Student: Which surface of the target, a DUF4258 domain-containing protein from Eubacteriales, does this nanobody cover?

The target sequence is MNTDPQTENSMEEDKEAKPEIAVTDHAYMRIKKRMGLSREAAVRMAEKAFDGGISHSETSGRLAKYIARKSLEYKKSGTRIVIYGEMVYCFCGARSTGRGGPSGILVTVWYIPNNLKKNVLGLQKRKSSNLNRIS

The starting nanobody is QVQLQESGGGLVQPGGSLRLSCAASGRTSSADFMSWFRQAPGKEREFVAVAEGELGFKFYADSVQGRFTVSRDDAKNTVYLQMNSLKPEDTAVYYCAIYNRLSPDEAKLYWGQGTQVTVSS

The predicted pose of the binder on its target:
């Protein structure tokens, strides 16, 4: 099927130069049940998490071990776990999904474990103090 | 059991401001997410903003980003929505909701009764 622009409504979603992040139905339902976001808002939040979330390389100690363990649990190919807001986000690369289009696919989310919240708070404050200019 | 009571709605001219309040009572926690939704006549209820109390997380729908600010007063168990630069399309019943965390993997959703905001055109 030639999917080129004979259907003229495709440009509206791309007017903002944002990374191409897809959100699975599973991940969307988990976001909805925990935060109430619409699918559009969930995609936008996933994009922010992908771009500015705390990555494994930014962590140490107990938090780094936790992320390593979760990466093994979700190891299908190209797993990337980031922390953003109150949630942990698990992304797969486009190759792992076979879609070929998006920069990453959000496959699930969950709440930050309570015993790790202090570690996360410290990292978020350092990162946020340098990136707080979205007015 | 959680009970939510919204207040602060009313009639305002375009460009004006209102501050909504939502007082929560019952079994609540600073870890709960508190959110605002709205429903215009004939439309589905839509997300507006969410606030989390422990880490200071806030997130907004694109349609209100930069004009609305969500905040919390934990001593009063109250969440606020400051609405500036109001437009006629902001006319809706605004609902407060709390995502009361039951476990690491689930939350129970409670709703307030709603407060009407009308922006005259």
């Amino acid at each position: 099927m030639n999917t080129d622009p004979q259907t003229e409504n495709s440009m509206e979603e791309d007017k903002e130069a944002k990374p191409e992040i897809a959100v699975t139905d599973h991940a969307y339902m988990r976001i909805k049940k925990r935060m109430g976001l619409s699918r559009e808002a969930a995609v936008r939040m996933a994009e922010k998490a992908f771009d500015g979330g705390i990555s494994h390389s930014e962590t140490s100690g107990r938090l780094a071990k936790y992320i390593a363990r979760k990466s093994l649990e979700y190891k299908k190919s190209g797993t990337r776990i980031v922390i953003y807001g109150e949630m942990v986000y698990c992304f797969c690369g486009a190759r792992s999904t076979g879609r070929g289009g998006p920069s990453g696919i959000l496959v699930t989310v969950w709440y930050i474990p309570n015993n790790l919240k202090k570690n996360v708070l410290g990292l978020q404050k350092r990162k946020s103090s340098n990136l707080n200019r979205i007015s | 059991q959680v009970q939510l009571q919204e207040s602060g709605g009313g009639l305002v001219q375009p460009g004006g401001s209102l501050r909504l309040s939502c007082a929560a009572s019952g079994r609540t926690s600073s870890a709960d997410f508190m959110s605002w939704f709205r429903q215009a006549p004939g439309k589905e209820r839509e997300f507006v903003a969410v606030a989390e109390g422990e880490l200071g997380f806030k997130f907004y729908a694109d349609s209100v980003q930069g004009r609305f600010t969500v905040s919390r007063d934990d001593a009063k168990n109250t969440v606020y929505l400051q609405m500036n630069s109001l437009k006629p399309e902001d006319t809706a019943v605004y609902y407060c909701a709390i995502y009361n965390r039951l476990s690491p993997d689930e939350a129970k959703l409670y709703w307030g009764q709603g407060t009407q905001v009308t922006v005259s055109s």

Tutor: It covers a patch of helices, loops and strands. There the target's hydrophobic M35, L37, M45 and Y111 lie among basic residues such as K33, R34, R44 and K117, along with the acidic E86. Numbering runs sequentially along each chain, with no antibody scheme. Every structure and binding effect here is computed, not measured.

Student: The opening step makes two changes in the binder, S35V in CDR1 and E106K in CDR3. S35 grazes the target's M35, and E106 grazes its R34 and Y111. What happens?

Tutor: The pair is predicted to weaken binding greatly, and no reliable pose emerges. A lysine near the target's R34 may be repelled, though the valine could also be responsible.

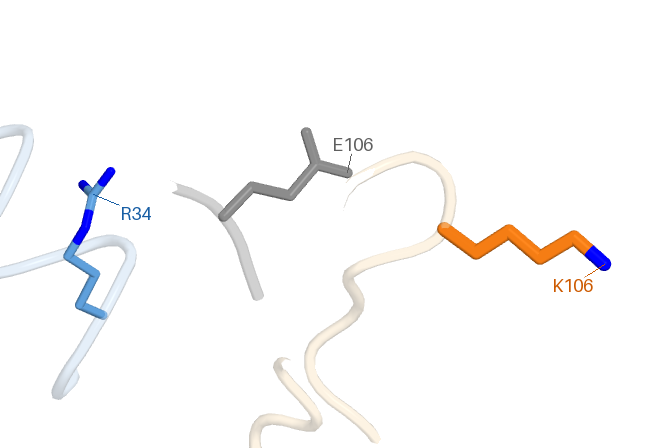
E106K near the target's R34, overlaid on the starting pose, with the old side chain gray, the new one orange and target residues blue. Only one of the repeated predictions is pictured each time, with dashes for its possible hydrogen bonds; some don't hold up in repeat predictions, and the text doesn't count them.

Student: What about R101I and A107V in CDR3? R101 rests on the target's Y111, near the like-charged K117, while A107 brushes K33 and Y111.

Tutor: Binding is predicted to weaken sharply, leaving the pose uncertain. Isoleucine removes a possible repulsion, but it may lack arginine's reach toward Y111.

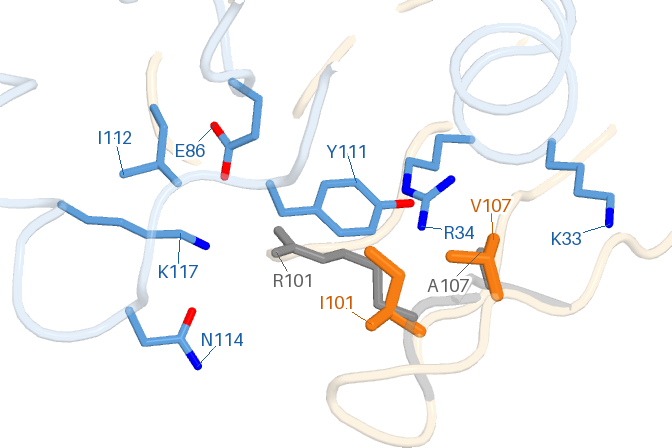
R101I and A107V on the starting pose, with target K33, Y111 and K117.

Student: In CDR2, E52 lies against the target's similarly charged E86, and E54 forms a salt bridge with its K117. How do E52R and E54K fare?

Tutor: They are predicted to weaken binding severely, with no dependable placement. Arginine might complement E86, but lysine would turn the attraction to K117 into repulsion, which could outweigh any gain.

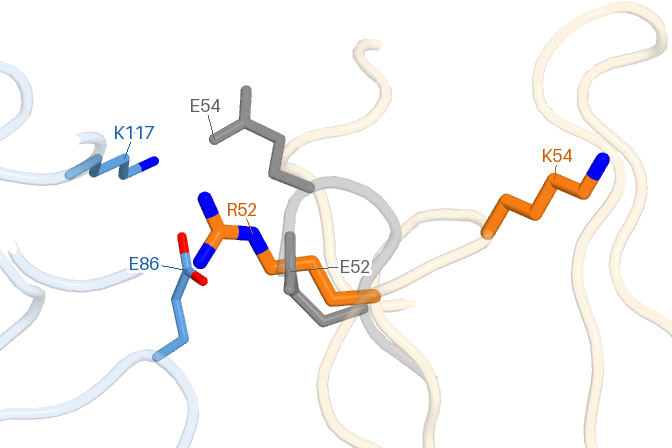
E52R and E54K on the starting pose, with target E86 and K117.

Student: And Y99R with A107V in CDR3? Y99 lies along the target from K33 to G36, and A107 skims K33 and Y111.

Tutor: These are predicted to strengthen binding, so both enter the working design. R99 hydrogen-bonds to the backbone of the target's K32 and K33 and still contacts R34 and M35, while V107 settles against Y111. Arginine can donate hydrogen bonds to backbone carbonyls even on a basic surface, and valine adds nonpolar bulk. Either could account for the gain.

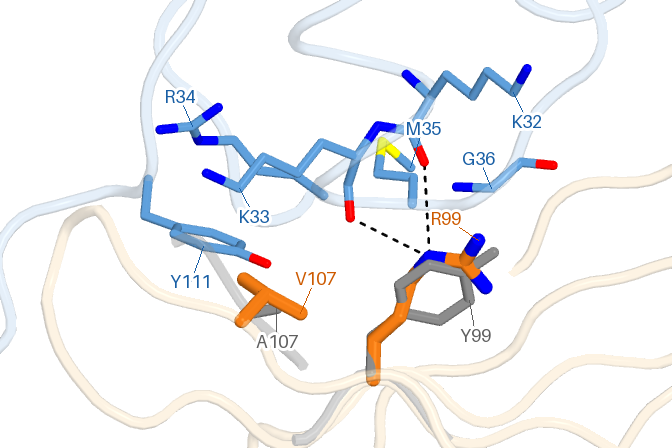
Y99R and A107V, with target K32, K33, R34, M35 and Y111.

Student: What of F59P in CDR2 and D105H in CDR3? F59 covers the target's L37, A41, R44, M45 and K48, and D105 has a salt bridge with its R34.

Tutor: The prediction is much weaker binding than the working design's, without a trustworthy pose. Proline gives up a broad aromatic face and histidine gives up the negative charge, so both plausibly contribute.

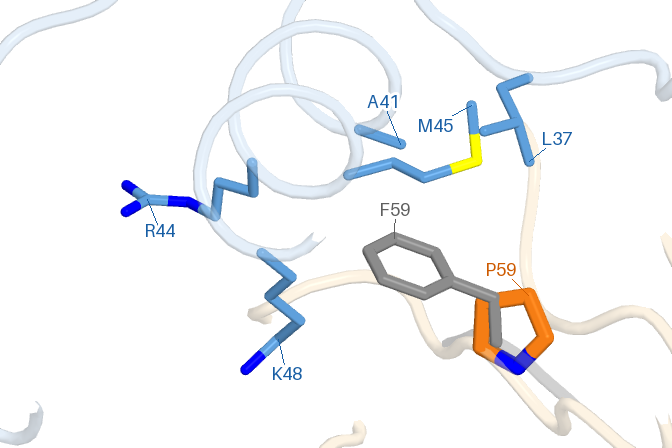
F59P on the earlier pose, with target L37, A41, R44, M45 and K48.

Student: Now V50K and E52R in CDR2. V50 lightly touches the target's M35 and L37, and E52 sits against its E86.

Tutor: Together they are predicted to weaken binding drastically, and the complex is poorly defined. Lysine may bury a charge beside hydrophobic residues. E52R has now featured in two losses, though never alone.

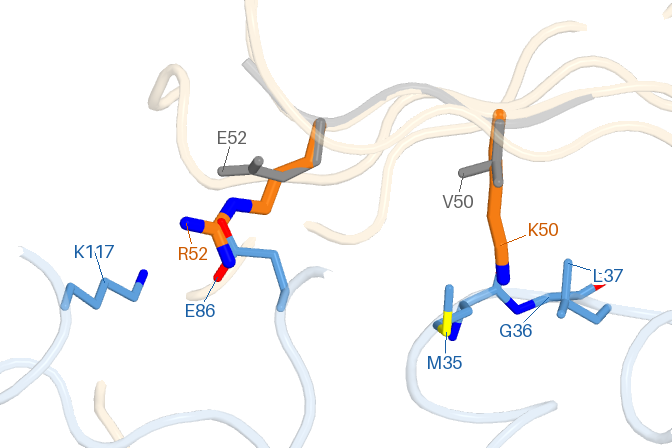
V50K and E52R on the earlier pose, with target M35, L37 and E86.

Student: How about V50I with R101S? V50 grazes the target's M35 and L37. R101 now hydrogen-bonds to the backbone of its I112, besides lying on Y111 near K117.

Tutor: Predicted binding weakens greatly, and no convincing pose remains. Serine is probably too short to make arginine's contacts, although the extra bulk of isoleucine may matter too.

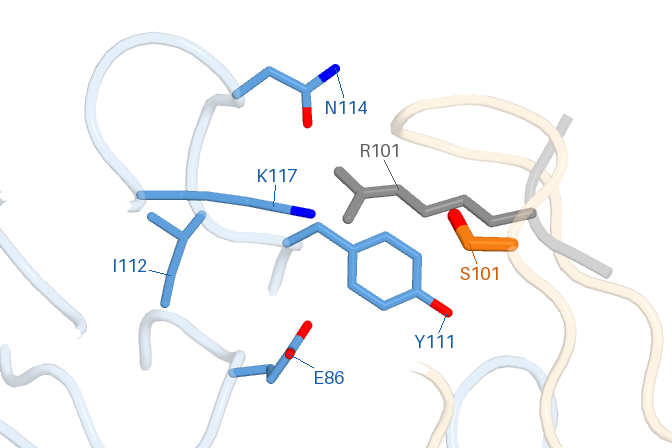
R101S, with target Y111, I112 and K117.

Student: What about F33Y in CDR1 with R101Y? F33 contacts the target's M35, E86 and Y111, and R101 engages Y111 and the I112 backbone.

Tutor: This step is predicted to weaken binding substantially. Y33 keeps M35 and E86 and adds a hydrogen bond to E86, but Y101 makes no lasting contact with the target. That makes losing the arginine the likelier cause.

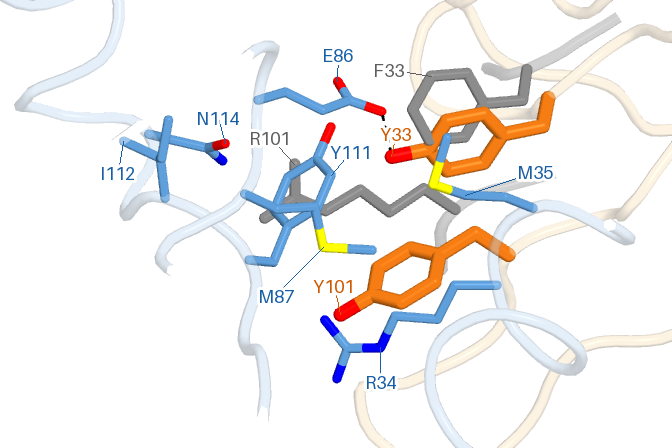
F33Y and R101Y, with target M35, E86, Y111 and I112.

Student: Take L55I and F59Y in CDR2. L55 meets the target's G85, E86, L121 and Q124, and F59 spans its L37, A41, R44, M45 and K48.

Tutor: Conservative as they are, they are predicted to weaken binding heavily, with the pose left unresolved. A different branch point or an added hydroxyl might spoil a close fit, but the contacts don't settle it.

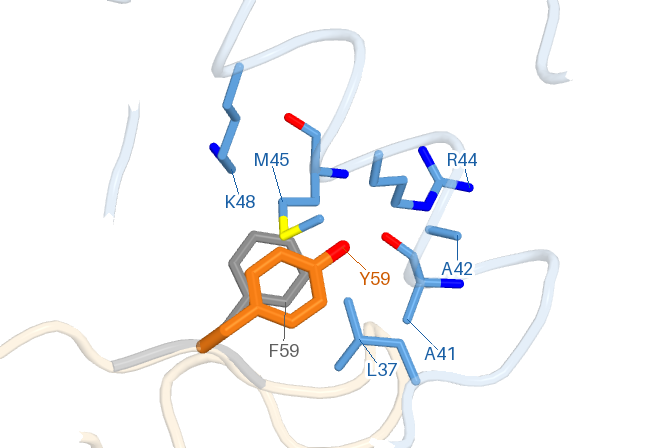
F59Y on the earlier pose, with target L37, A41, R44, M45 and K48.

Student: And R101I with E106D? R101 holds the target's Y111 and I112, while E106 has no persistent contact.

Tutor: Binding is again predicted to weaken greatly, and the binder finds no clear position. E106D keeps its charge and has no stable contact to lose, so suspicion falls mainly on R101I.

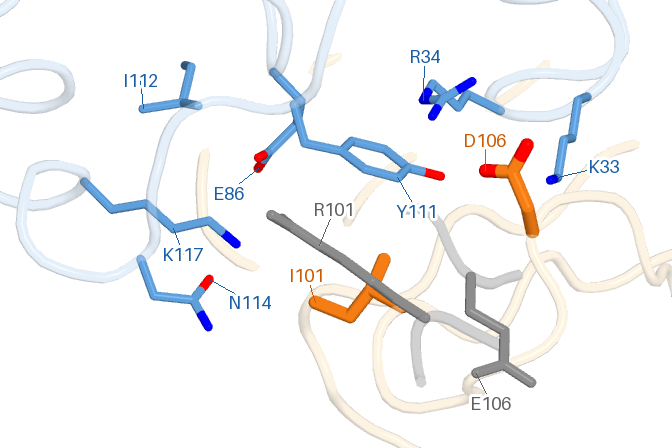
R101I and E106D on the earlier pose, with target R34, Y111 and I112.

Student: What do F33L and F59W do? F33 lies on the target's M35, E86 and Y111, and F59 on the stretch from L37 to K48.

Tutor: They are predicted to weaken binding by a wide margin and yield no reliable structure. Leucine may cover too little surface, or tryptophan may be too large for its site.

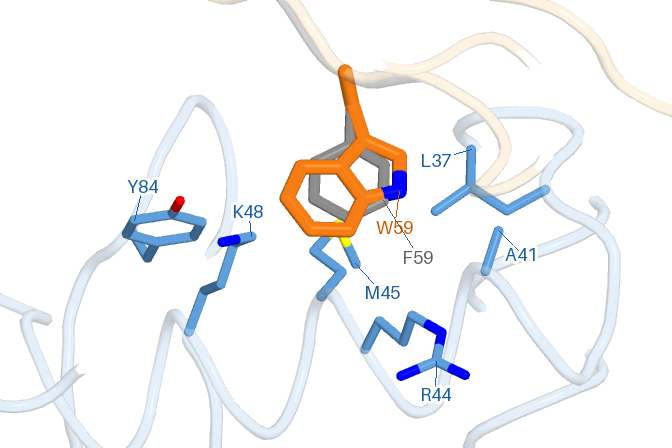
F59W on the earlier pose, with target L37, R44, M45 and K48.

Student: Consider L55F with R101I. L55 touches the target's G85, E86, L121 and Q124, and R101 its Y111 and I112.

Tutor: A steep weakening of binding is predicted, with no dependable pose. R101I has now lost with three different partners, so this says little about phenylalanine at 55.

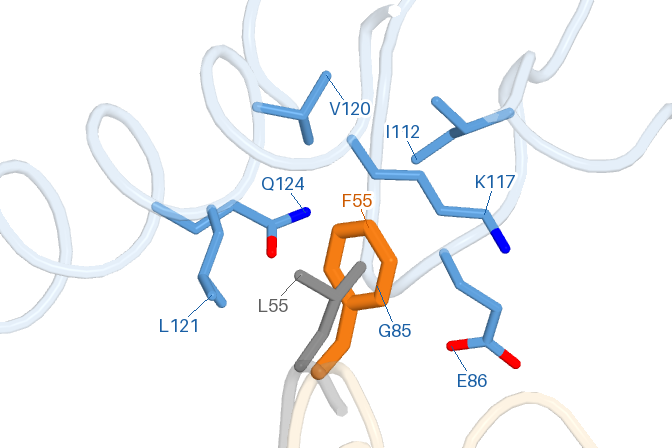
L55F, with target G85, E86, L121 and Q124.

Student: What about F57M in CDR2 and V107T in CDR3? F57 nestles against the target's M35, M45, Y84 and G85, and V107 against its Y111.

Tutor: The pair is predicted to weaken binding greatly, leaving the placement in doubt. Methionine swaps a rigid ring for a flexible chain, and threonine makes a nonpolar contact more polar. Either may loosen the fit.

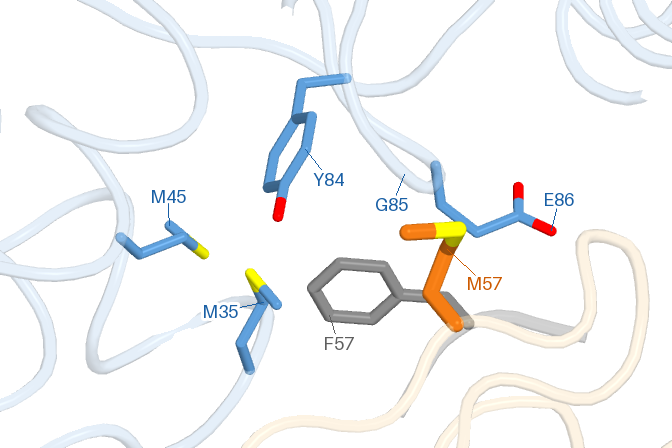
F57M on the earlier pose, with target M35, M45, Y84 and G85.

Student: And F33Y with L55F? F33 contacts the target's M35, E86 and Y111, and L55 its G85, E86, L121 and Q124.

Tutor: This combination is predicted to strengthen binding and joins the working design. Y33 lies on R34, M35 and E86, and hydrogen-bonds to E86. F55 keeps G85, E86 and L121 and reaches I112, K117 and V120. Elsewhere, R99 loses its contact with the target's R34, R101 its bond to I112, and V107 its contact with Y111. The new hydrogen bond and broader hydrophobic contact probably outweigh these losses, though their shares are unknown. Both changes lost earlier when R101 was also replaced, which suggests that a partner can mask a useful change.

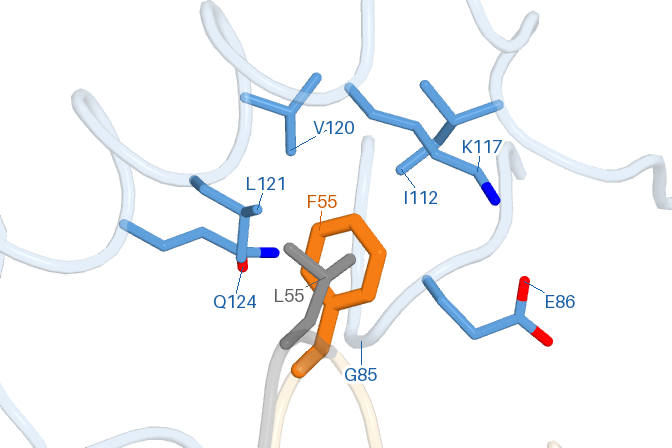
L55F, with target G85, E86, I112, K117, V120 and L121.

Student: What follows from Y33F with P104Y in CDR3? Y33 hydrogen-bonds to the target's E86 and touches R34 and M35, while the P104 backbone hydrogen-bonds to R34.

Tutor: Relative to the updated working design, binding is predicted to weaken sharply, and the pose becomes uncertain. Y33F removes the bonding hydroxyl, but phenylalanine served there before, so losing proline's hold on the loop's shape may matter more.

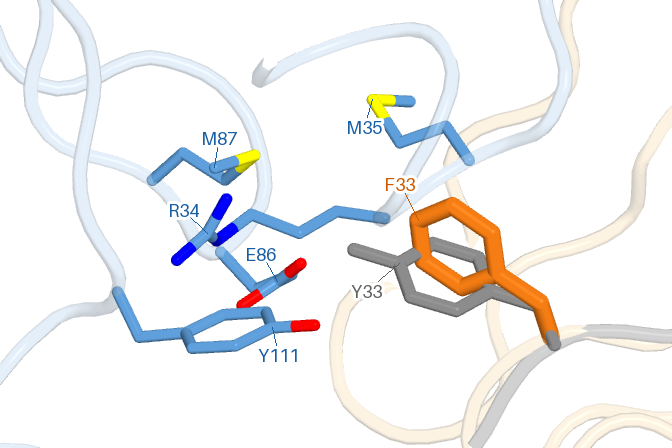
Y33F on the earlier pose, with target R34, M35 and E86.

Student: And Y33F with F57D? Y33 bonds to the target's E86, and F57 sits among its M35, M45, Y84 and G85.

Tutor: These are predicted to weaken binding severely, with no credible pose. Besides the missing hydroxyl, aspartate would put a charge into a largely nonpolar site, probably the greater cost.

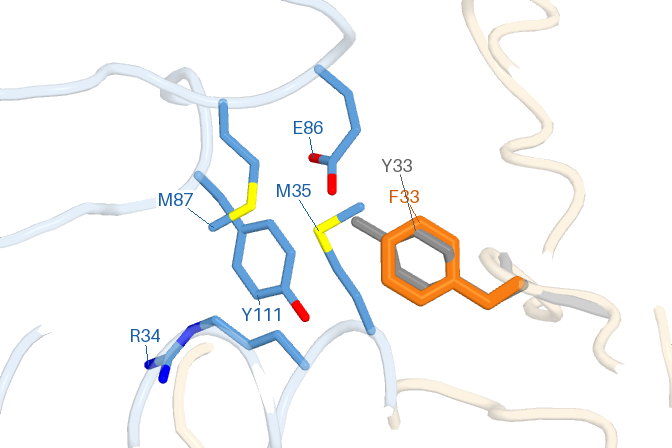
Y33F on the earlier pose, with target R34, M35 and E86.

Student: How about F55W and R101K? F55 contacts the target's G85, E86, I112, K117, V120 and L121, and R101 rests on Y111 near K117.

Tutor: They are predicted to weaken binding, though less drastically than the other losses. W55 keeps those contacts and hydrogen-bonds to E86, while K101 stays on Y111 and forms a salt bridge with E86. R99 gains the target's G36 and a bond to its K32 backbone. However, Y33 loses contact with the target's R34, E52 with E86, and F57 with G85. These shifts don't clearly explain the result, but new polar bonds evidently guarantee no gain.

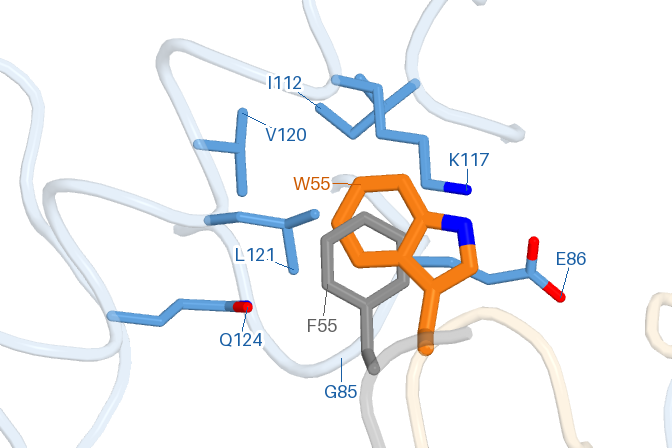
F55W, with target G85, E86, I112, K117, V120 and L121.

Student: What about F55L and F57V? F55 reaches from the target's G85 and E86 to V120 and L121, and F57 touches its M35, M45, Y84 and G85.

Tutor: Binding is predicted to weaken greatly, without a well-defined complex. Both changes shrink aromatic side chains. Leucine worked at 55 earlier, so valine leaving a gap at 57 is the stronger suspect.

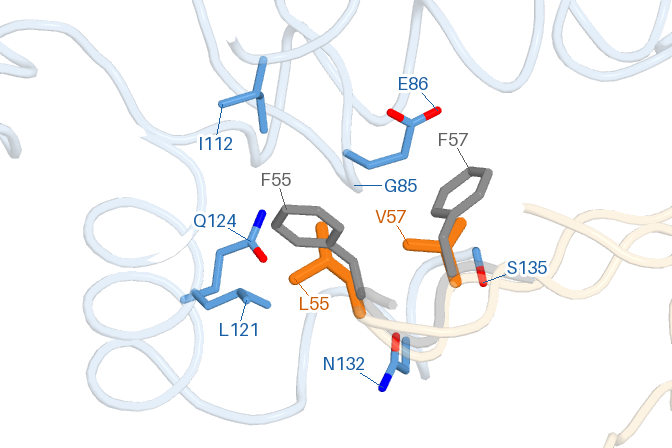
F55L and F57V on the earlier pose, with target G85, E86, I112 and L121.

Student: Which design comes out best overall?

Tutor: The one carrying F33Y, L55F, Y99R and A107V. It is predicted to bind far more strongly than the start, and its interface is modelled with confidence.

Its sequence is QVQLQESGGGLVQPGGSLRLSCAASGRTSSADYMSWFRQAPGKEREFVAVAEGEFGFKFYADSVQGRFTVSRDDAKNTVYLQMNSLKPEDTAVYYCAIRNRLSPDEVKLYWGQGTQVTVSS

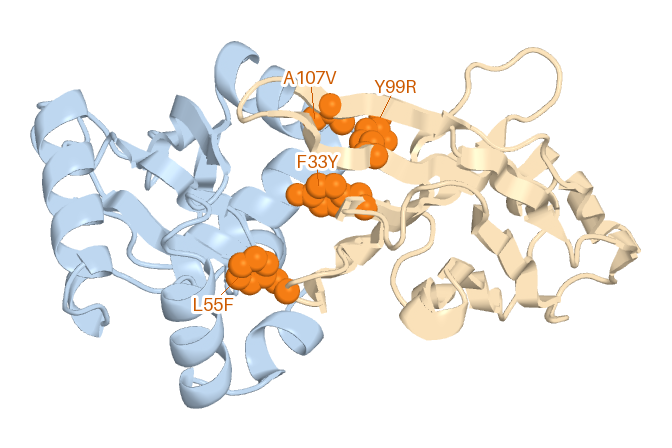
The final complex, with the target pale blue, the binder pale orange and side chains that differ from the start as orange spheres.

Student: So what does this target want from a binder?

Tutor: The predictions favor aromatic rings over its nonpolar patches. The binder's F57 and F59 cover the area around the target's M35, L37 and M45, supported by framework F37 and F47. F55 reaches the target's I112, V120 and L121, and Y33 combines a ring on M35 with a hydroxyl for E86.

They also favor acidic side chains facing its basic ones: the binder's E54 with K117, D62 with R44, and D105 with R30 and R34. In CDR3, R99 bonds to the target's K33 backbone, R101 lies on Y111, and P104 and V107 meet R34.

Since the changes came in pairs, individual blame remains an inference. Still, the predictions argue against replacing R101, swapping out the phenylalanines at 57 and 59, or making the binder's 50, 52, 54 and 106 positively charged.